# Study Guide: A Minibinder Against Acylphosphatase

The binder in this guide covers a patch of its target where the end of a helix meets two loops. The patch is mostly greasy, with charge at its edges. The target is an acylphosphatase from Pseudomonadota, a small enzyme that splits acyl phosphates. The binder is a minibinder of 84 residues.

Target sequence: MEPRKTMRVIVEGRVQGVWFRGWTVEAANAHGLDGWVRNLSDGRVEAVFSGPAERVDRMVQACRAGPPAADVKRVSAEPWAEHPGHGFHQRPTV

Starting binder sequence: MTRLEREIRELKRLAREVIRYYRAVVKASGRRTPSKTEAAYLFARGILRNADDFTDEKELERVRRALRRLLAELRGMLAEAEHD

Structure prediction before any mutation:
Amino acid sequence: MEPRKTMRVIVEGRVQGVWFRGWTVEAANAHGLDGWVRNLSDGRVEAVFSGPAERVDRMVQACRAGPPAADVKRVSAEPWAEHPGHGFHQRPTV
Amino acid sequence: MTRLEREIRELKRLAREVIRYYRAVVKASGRRTPSKTEAAYLFARGILRNADDFTDEKELERVRRALRRLLAELRGMLAEAEHD
């Protein structure tokens, strides 16, 4: 059984109004990951990625580039204890 | 049809073209495409799934410009790959 992990990721930069969340759903699904993505009211994007550790790492690296319209300045990742459930979806802005 | 609806239709058309050229580049190269090309594919696929949710014309314009740029890059890659 492959090692699994769950990571909380914060993305900073010009990352809202550039289709970041839609791109994230597609990319996470392509990596076979569970979790979610949402905008934060302070202009950041927050996501949780859960699945095989290698695929989570690839997803975090993909967030450093982001979608073509984004200008990502910083990606922070930390372990996250809560399992997000099955599937990958958008959550409301908080 | 409203202006927004026409722009969403054009966005979908561009996204389908990006996907078509991405697939052609992958087939012609026989290798993993650059990560930039894979990012273009995922972006375009996300557009097709979610385009009807667009309400911000400035975001729509940014995305449309990005799709046109990506399509031009993919067309160039395909032309180079097919010369082998």
């Amino acid at each position: 059984m492959e090692p699994r992990k769950t990571m909380r990721v914060i993305v900073e930069g010009r990352v809202q109004g550039v289709w970041f969340r839609g791109w994230t759903v597609e990319a996470a699904n392509a990596h076979g990951l569970d979790g979610w993505v949402r905008n934060l009211s302070d202009g950041r994007v927050e996501a949780v990625f859960s699945g095989p550790a290698e695929r989570v790492d690839r997803m975090v690296q993909a967030c450093r580039a982001g979608p073509p319209a984004a200008d990502v300045k910083r990606v922070s990742a930390e372990p996250w204890a809560e399992h997000p459930g099955h599937g990958f979806h958008q959550r409301p802005t908080v | 049809m409203t202006r927004l609806e026409r722009e969403i239709r054009e966005l979908k058309r561009l996204a389908r073209e990006v996907i078509r050229y991405y697939r052609a580049v992958v087939k012609a190269s026989g290798r993993r495409t650059p990560s930039k090309t894979e990012a273009a594919y995922l972006f375009a696929r996300g557009i097709l799934r979610n385009a009807d949710d667009f309400t911000d014309e400035k975001e729509l314009e940014r995305v449309r410009r990005a799709l046109r740029r990506l399509l031009a890059e993919l067309r160039g890659m395909l032309a180079e790959a097919e010369h082998d």

In the starting model, the centre of the patch is the target's Trp19, with Gly17 and Val18 beside it in the same loop and Pro67 and Pro68 in a second loop. The target's helix adds Glu26, which is acidic, and Ala27, which is small and nonpolar. The binder meets this surface mainly with its second helix, where Leu42, Phe43, Arg45, Ile47, Arg49 and Asn50 all make contact. Phe54, in the loop that follows, also reaches Trp19, and Glu59, Arg62 and Leu70 contribute from the third helix.

Every structure and every outcome here comes from computation, not from a laboratory, and any of them could be mistaken.

Each design changes the parent sequence, meaning the best design so far. A mutation joins the parent only if it improves predicted binding. Try to answer each question before reading on.

## 1. Phe43Asn

Q: Is it true that Phe43Asn, in the middle of the binder's second helix, would leave predicted binding to the target unaffected?

A: No, binding is predicted to drop, so the parent sequence keeps Phe43. In the parent, Phe43 lies against the target's Trp19, Pro67 and Pro68, a thoroughly nonpolar group. The model can't place Asn43 with any confidence, so its new contacts are unknown. A likely reason for the drop is that asparagine is smaller and polar, and offers little to a greasy surface.

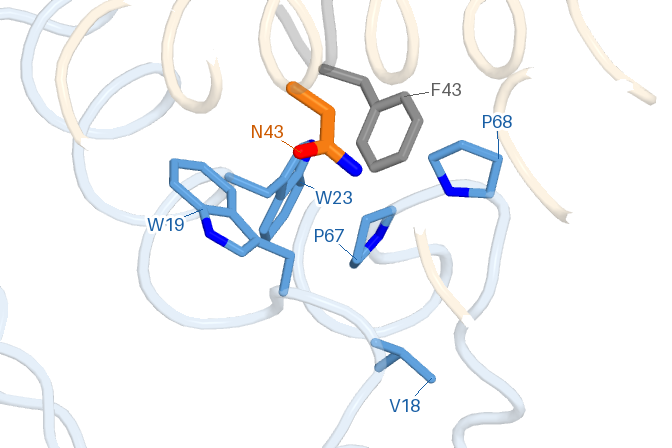
Close-up of Phe43Asn, with the old side chain in gray, the new one in orange and the target's Val18, Trp19, Trp23, Pro67 and Pro68 in blue. Here and below, any dashes link polar atoms that lie close in one sampled model; only those that persist from model to model count as bonds in the text.

## 2. Phe43Tyr

Q: Is Phe43Tyr, at the same position of the second helix, something I'd regret ordering, judging by predicted binding?

A: No, it is predicted to improve binding, and Tyr43 enters the parent sequence. The new side chain keeps the contacts with the target's Trp19, Pro67 and Pro68 and adds one with Trp23. Nearby, the binder's Leu42 loses its contact with the target's Ala27, so the gain comes with a small cost. Tyrosine probably suits this spot because it keeps the aromatic ring that asparagine lacks.

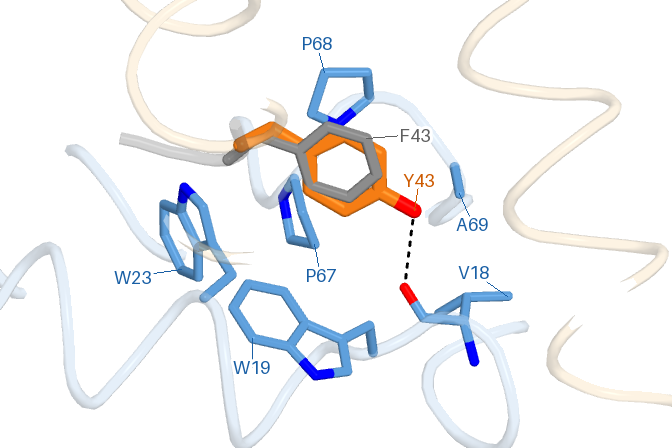
Close-up of Phe43Tyr, with the target's Val18, Trp19, Trp23, Pro67, Pro68 and Ala69.

## 3. Gly46Ala

Q: Is the Gly46Ala variant, also in the second helix, worth pursuing for predicted binding?

A: No, it is predicted to bind worse, and Gly46 stays. Gly46 has only slight contact with the target's Trp19 and Glu26, but it sits between residues that do much more. The model gives no trustworthy position for Ala46. Alanine is only one methyl group larger than glycine, so one possible reading is that there is little spare room here.

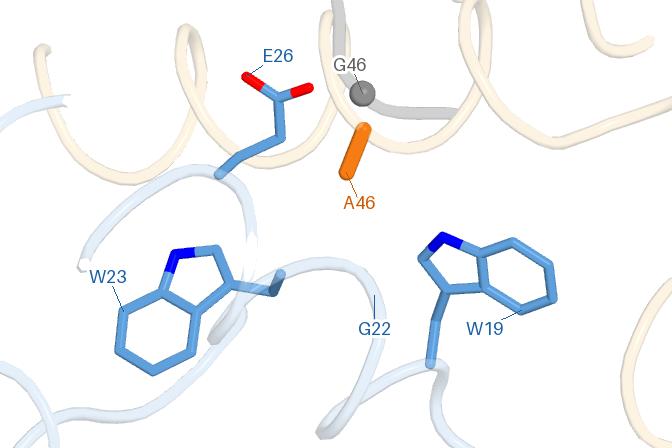
Close-up of Gly46Ala, with the target's Trp19, Gly22, Trp23 and Glu26.

## 4. Ala39Ser

Q: True or false: Ala39Ser, one helical turn before Tyr43, makes the design a weaker predicted binder of the target.

A: False, it is predicted to become a stronger binder, and Ser39 joins the parent sequence. Ala39 has no lasting contact with the target, whereas Ser39 forms a hydrogen bond with the target's Trp23. The binder's Leu42 also settles against the target's Ala27 and Ala30. The small polar side chain may help by giving Trp23 a hydrogen-bonding partner, though the shift of Leu42 could matter as much.

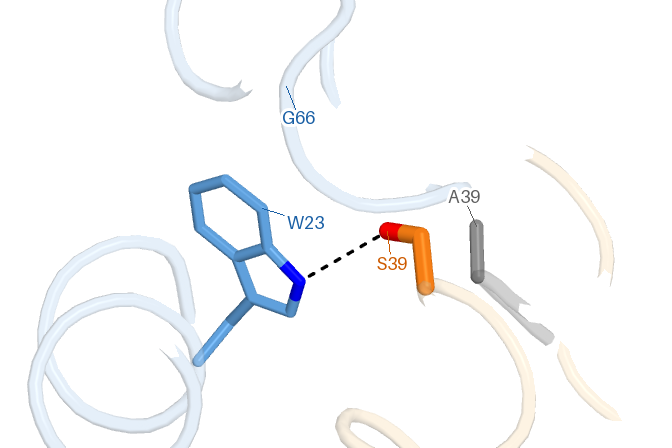
Close-up of Ala39Ser, with the target's Trp23 and Gly66.

## 5. Pro34Leu

Q: Is it true that Pro34Leu, in the loop just before the second helix, would leave predicted binding to the target unaffected?

A: Yes, predicted binding is essentially unaffected, and the parent sequence keeps Pro34. Neither the proline nor the leucine makes a steady contact with the target. Leucine is greasy enough to suit a nonpolar surface, but here it has none within reach, which fits the flat result.

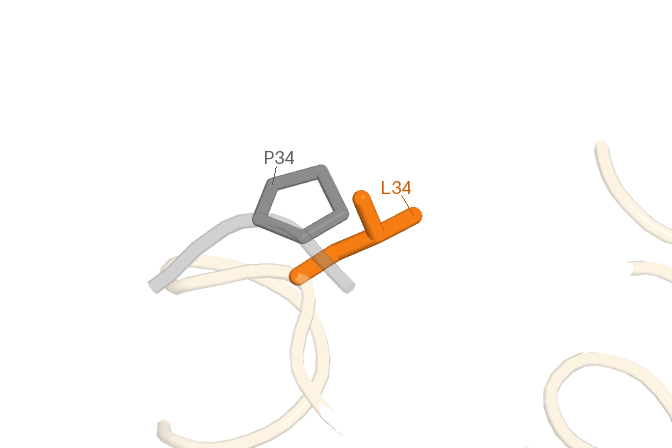
Close-up of Pro34Leu, where no target residue is close enough to be drawn.

## 6. Ser35Ile

Q: Is Ser35Ile, at the start of the second helix, something I'd regret ordering, judging by predicted binding?

A: No, it is predicted to improve binding by a large margin, and Ile35 enters the parent sequence. Ser35 has no steady contact with the target, while Ile35 rests against the target's Ala62. Other contacts move too. Ser39 now reaches Trp23 through its backbone and by packing, no longer through its side-chain hydrogen bond, and Leu70 loses its packing against the target's Pro68. The likeliest reason for the gain is that a larger, nonpolar side chain covers a nonpolar part of the target that serine leaves alone.

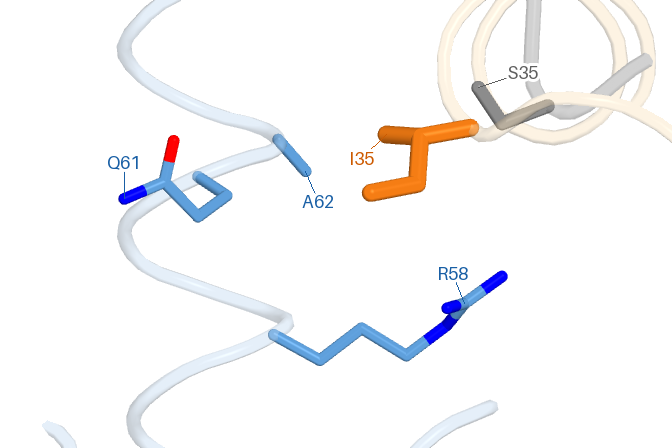
Close-up of Ser35Ile, with the target's Arg58, Gln61 and Ala62.

## 7. Ser39Ala

Q: Is the Ser39Ala variant, which returns this second-helix position to its starting residue, worth pursuing for predicted binding?

A: No, it is predicted to bind worse, so Ser39 remains. Yet the listed contacts look the same before and after: both residues make a backbone hydrogen bond to the target's Trp23 and pack against it. The contacts therefore don't explain the drop.

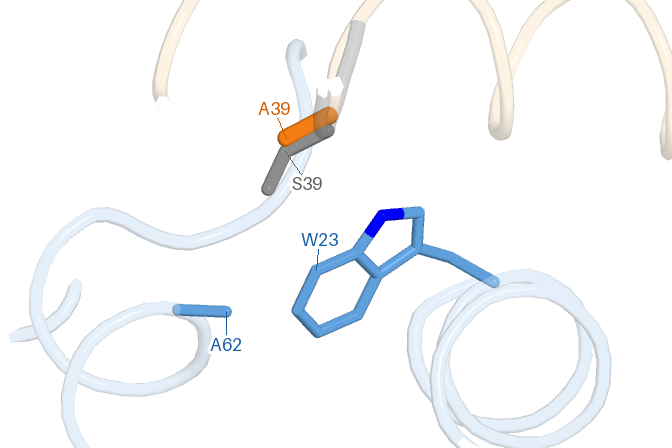
Close-up of Ser39Ala, with the target's Trp23 and Ala62.

## 8. Leu42His

Q: True or false: Leu42His, next to Tyr43 in the second helix, makes the design a weaker predicted binder of the target.

A: True, it is predicted to become weaker, and the parent sequence keeps Leu42. Leu42 packs against two small nonpolar residues of the target's helix, Ala27 and Ala30. His42 holds on to Ala27 but loses Ala30. Histidine is more polar than leucine, so it is probably a poorer partner for a pair of alanines.

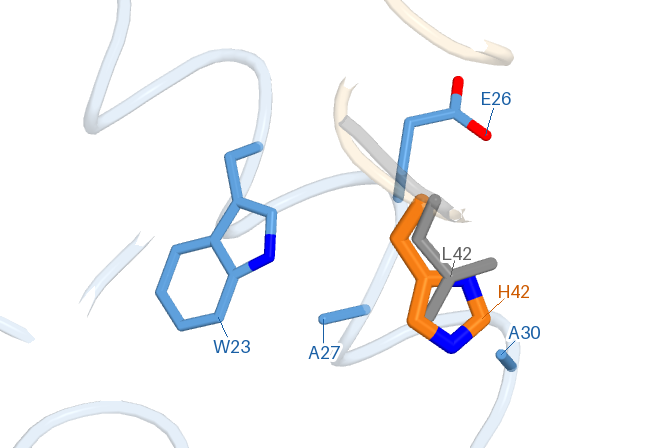
Close-up of Leu42His, with the target's Trp23, Glu26, Ala27 and Ala30.

## 9. Arg45Val

Q: Is it true that Arg45Val, in the second helix facing the target's acidic Glu26, would leave predicted binding unaffected?

A: Yes, predicted binding is essentially unaffected, and Arg45 stays in the parent sequence. Arg45 forms a salt bridge with Glu26, and Val45 only grazes that residue. Elsewhere, the binder's Glu59 gains packing on the target's Trp19, while its Arg62 comes near the target's Arg14, which carries the same charge. The lost salt bridge may matter little because the binder's Arg49 also pairs with Glu26.

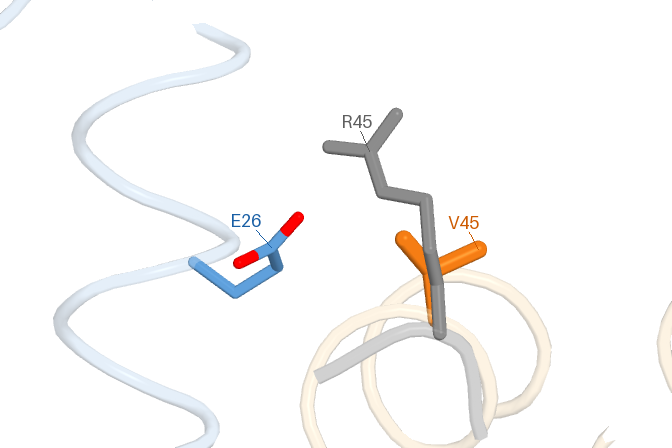
Close-up of Arg45Val, with the target's Glu26.

## 10. Leu70Ala

Q: Is Leu70Ala, in the binder's third helix, something I'd regret ordering, judging by predicted binding?

A: No, it is predicted to improve binding, and Ala70 joins the parent sequence. The contacts give no clear reason. Leu70 has only a faint contact with the target's Pro68, and Ala70 has the same. What can be said is that the larger side chain isn't earning its place through the target.

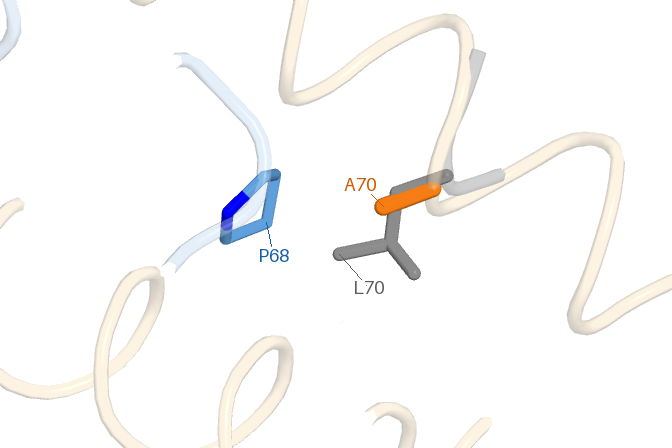
Close-up of Leu70Ala, with the target's Pro68.

## 11. Ser39Ala

Q: Is the Ser39Ala variant worth pursuing for predicted binding, now that the parent sequence carries Ala70?

A: Not for binding; the prediction is unchanged, and Ser39 stays. As in design 7, serine and alanine both pack against the target's Trp23 and make a backbone hydrogen bond to it. This time the result agrees with the matching contacts. The same swap looked harmful when Leu70 was present, so the value of serine here is uncertain and may depend on the rest of the sequence.

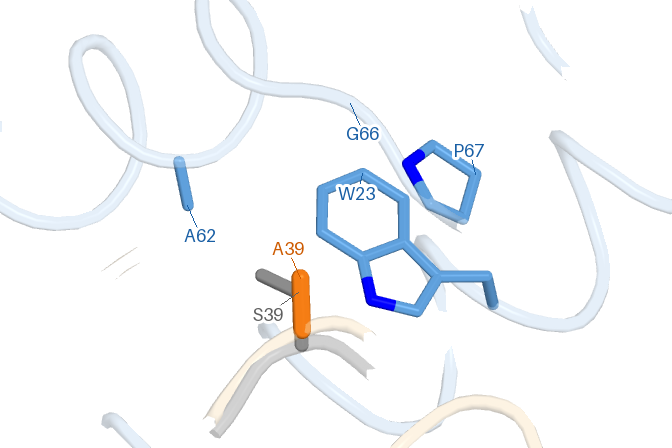
Close-up of Ser39Ala in the newer parent sequence, with the target's Trp23, Ala62, Gly66 and Pro67.

## 12. Arg45Tyr

Q: True or false: Arg45Tyr, at the second-helix position already tried as valine, makes the design a weaker predicted binder of the target.

A: False; its predicted binding barely shifts, and the parent sequence keeps Arg45. The salt bridge with the target's Glu26 disappears, and Tyr45 touches that residue only lightly. As with valine, the remaining salt bridge from the binder's Arg49 may be enough for Glu26.

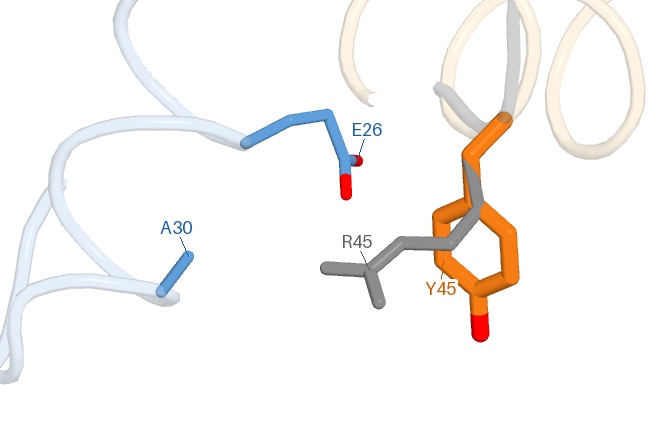
Close-up of Arg45Tyr, with the target's Glu26 and Ala30.

## 13. Arg49Lys

Q: Is it true that Arg49Lys, one helical turn after Arg45, would leave predicted binding to the target unaffected?

A: Yes, predicted binding is essentially unaffected, and Arg49 remains. Lys49 keeps the salt bridge with the target's Glu26 and also packs against it. The binder's Leu42 and Arg45 pick up packing on Glu26 as well. Lysine and arginine are both positively charged, which probably explains why the swap is tolerated.

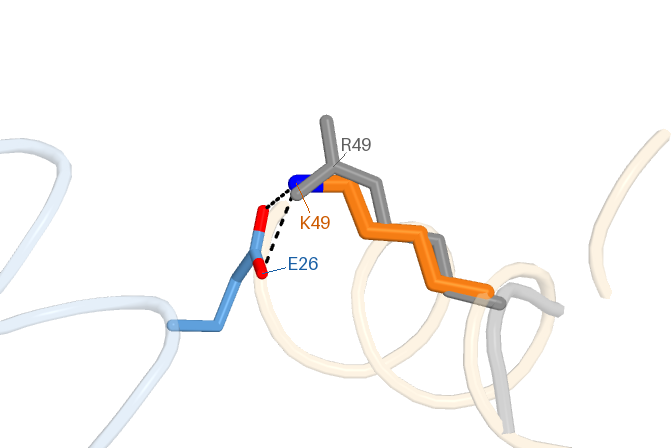
Close-up of Arg49Lys, with the target's Glu26.

## 14. Arg45Gly

Q: Is Arg45Gly, which removes the whole side chain at this second-helix position, something I'd regret ordering, judging by predicted binding?

A: Not really; predicted binding is unchanged, and Arg45 stays. Gly45 has no steady contact with the target, so the salt bridge with Glu26 is gone and nothing replaces it. Valine, tyrosine and glycine all give the same flat result, which suggests that this salt bridge adds little while Arg49 still holds Glu26.

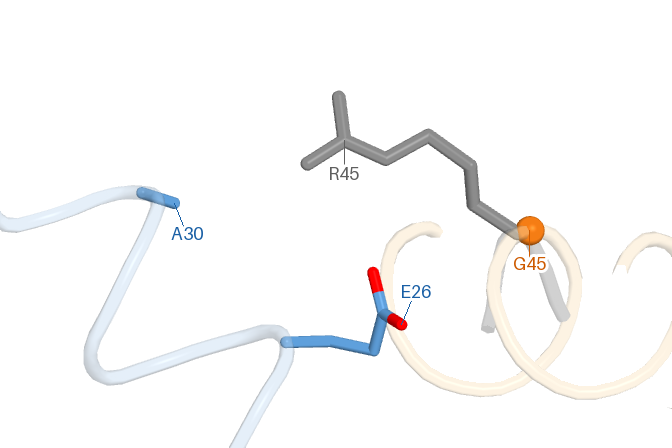
Close-up of Arg45Gly, with the target's Glu26 and Ala30.

## 15. Asn50His

Q: Is the Asn50His variant, towards the end of the second helix, worth pursuing for predicted binding?

A: Not for binding; the prediction is unchanged, and Asn50 stays in the parent sequence. Asn50 packs against the target's Trp19, and so does His50. Both side chains are polar and can lie beside the tryptophan, which fits the lack of change.

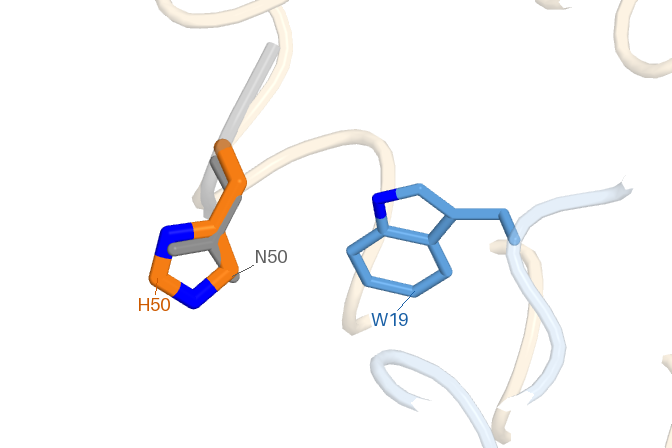
Close-up of Asn50His, with the target's Trp19.

## 16. Phe54Tyr

Q: True or false: Phe54Tyr, in the loop after the second helix, makes the design a weaker predicted binder of the target.

A: True, it is predicted to become much weaker, and the parent sequence keeps Phe54. Tyr54 still packs against the target's Trp19 and even gains a hydrogen bond with it. Meanwhile, the binder's Glu59 loses its hydrogen bond to the backbone of Trp19, and Arg62 comes close to the target's like-charged Arg14. The added polar group may disturb these neighbours, though the contacts don't fully account for so large a drop.

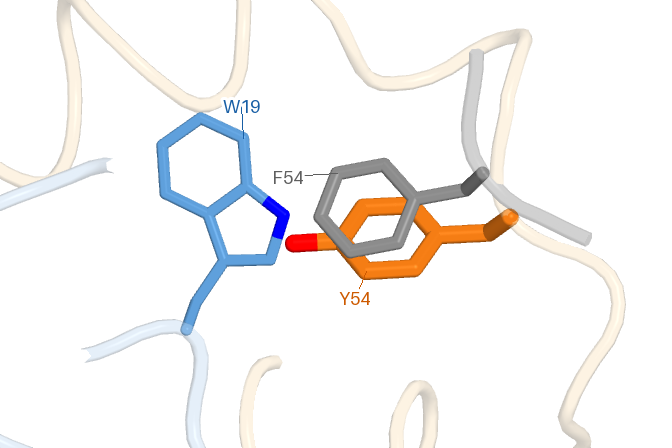
Close-up of Phe54Tyr, with the target's Trp19.

## The best design

The best design overall is the parent sequence left after the last question. It carries Ser35Ile, Ala39Ser, Phe43Tyr and Leu70Ala, and its predicted binding is far better than that of the starting design.

Final binder sequence: MTRLEREIRELKRLAREVIRYYRAVVKASGRRTPIKTESAYLYARGILRNADDFTDEKELERVRRALRRALAELRGMLAEAEHD

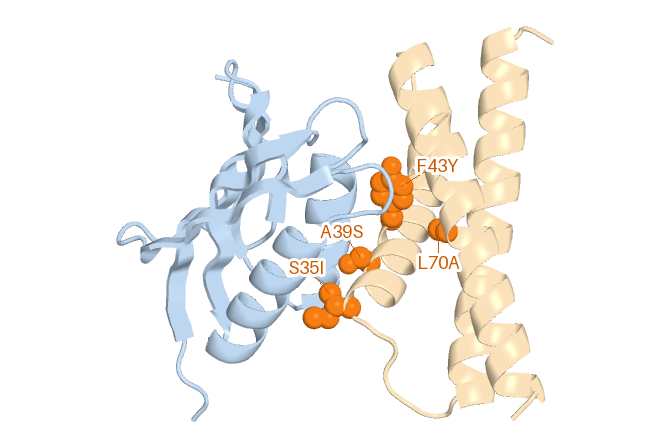
The whole final complex, with the target in pale blue, the binder in pale orange and the side chains that differ from the start shown as orange spheres.

## What this target wants from a binder

The predictions favor a second helix that lays nonpolar and aromatic side chains over the target's Trp19, Trp23, small alanines and proline loop. Position 43 carries much of this. It wants an aromatic residue, with tyrosine ahead of phenylalanine and asparagine a poor choice. In the final model, Tyr43 packs on Trp19, Trp23, Pro67 and Pro68, and its side chain also hydrogen-bonds to the backbone of Val18.

Position 35 favors a bulky nonpolar residue. Isoleucine gives the largest single gain, and in the final model it touches the target's Arg58, Gln61 and Ala62. Position 42 favors leucine over histidine, against Ala27 and Ala30. Position 54 favors phenylalanine, and the closely related tyrosine is best avoided there even though it suits position 43. Glycine is the safer choice at 46.

The target's Glu26 calls for a positive charge, but perhaps only one. Position 49 accepts arginine or lysine, while 45 tolerates losing its charge as long as Arg49 is present. Removing both charges is untested.

Some lessons are weaker. Serine at 39 helps in one background, and going back to alanine costs binding in a second but not in a third. Alanine at 70 is favored over leucine for reasons the contacts don't show. Position 50 accepts asparagine or histidine, and a greasy residue at 34 gains nothing because it finds no target surface to cover.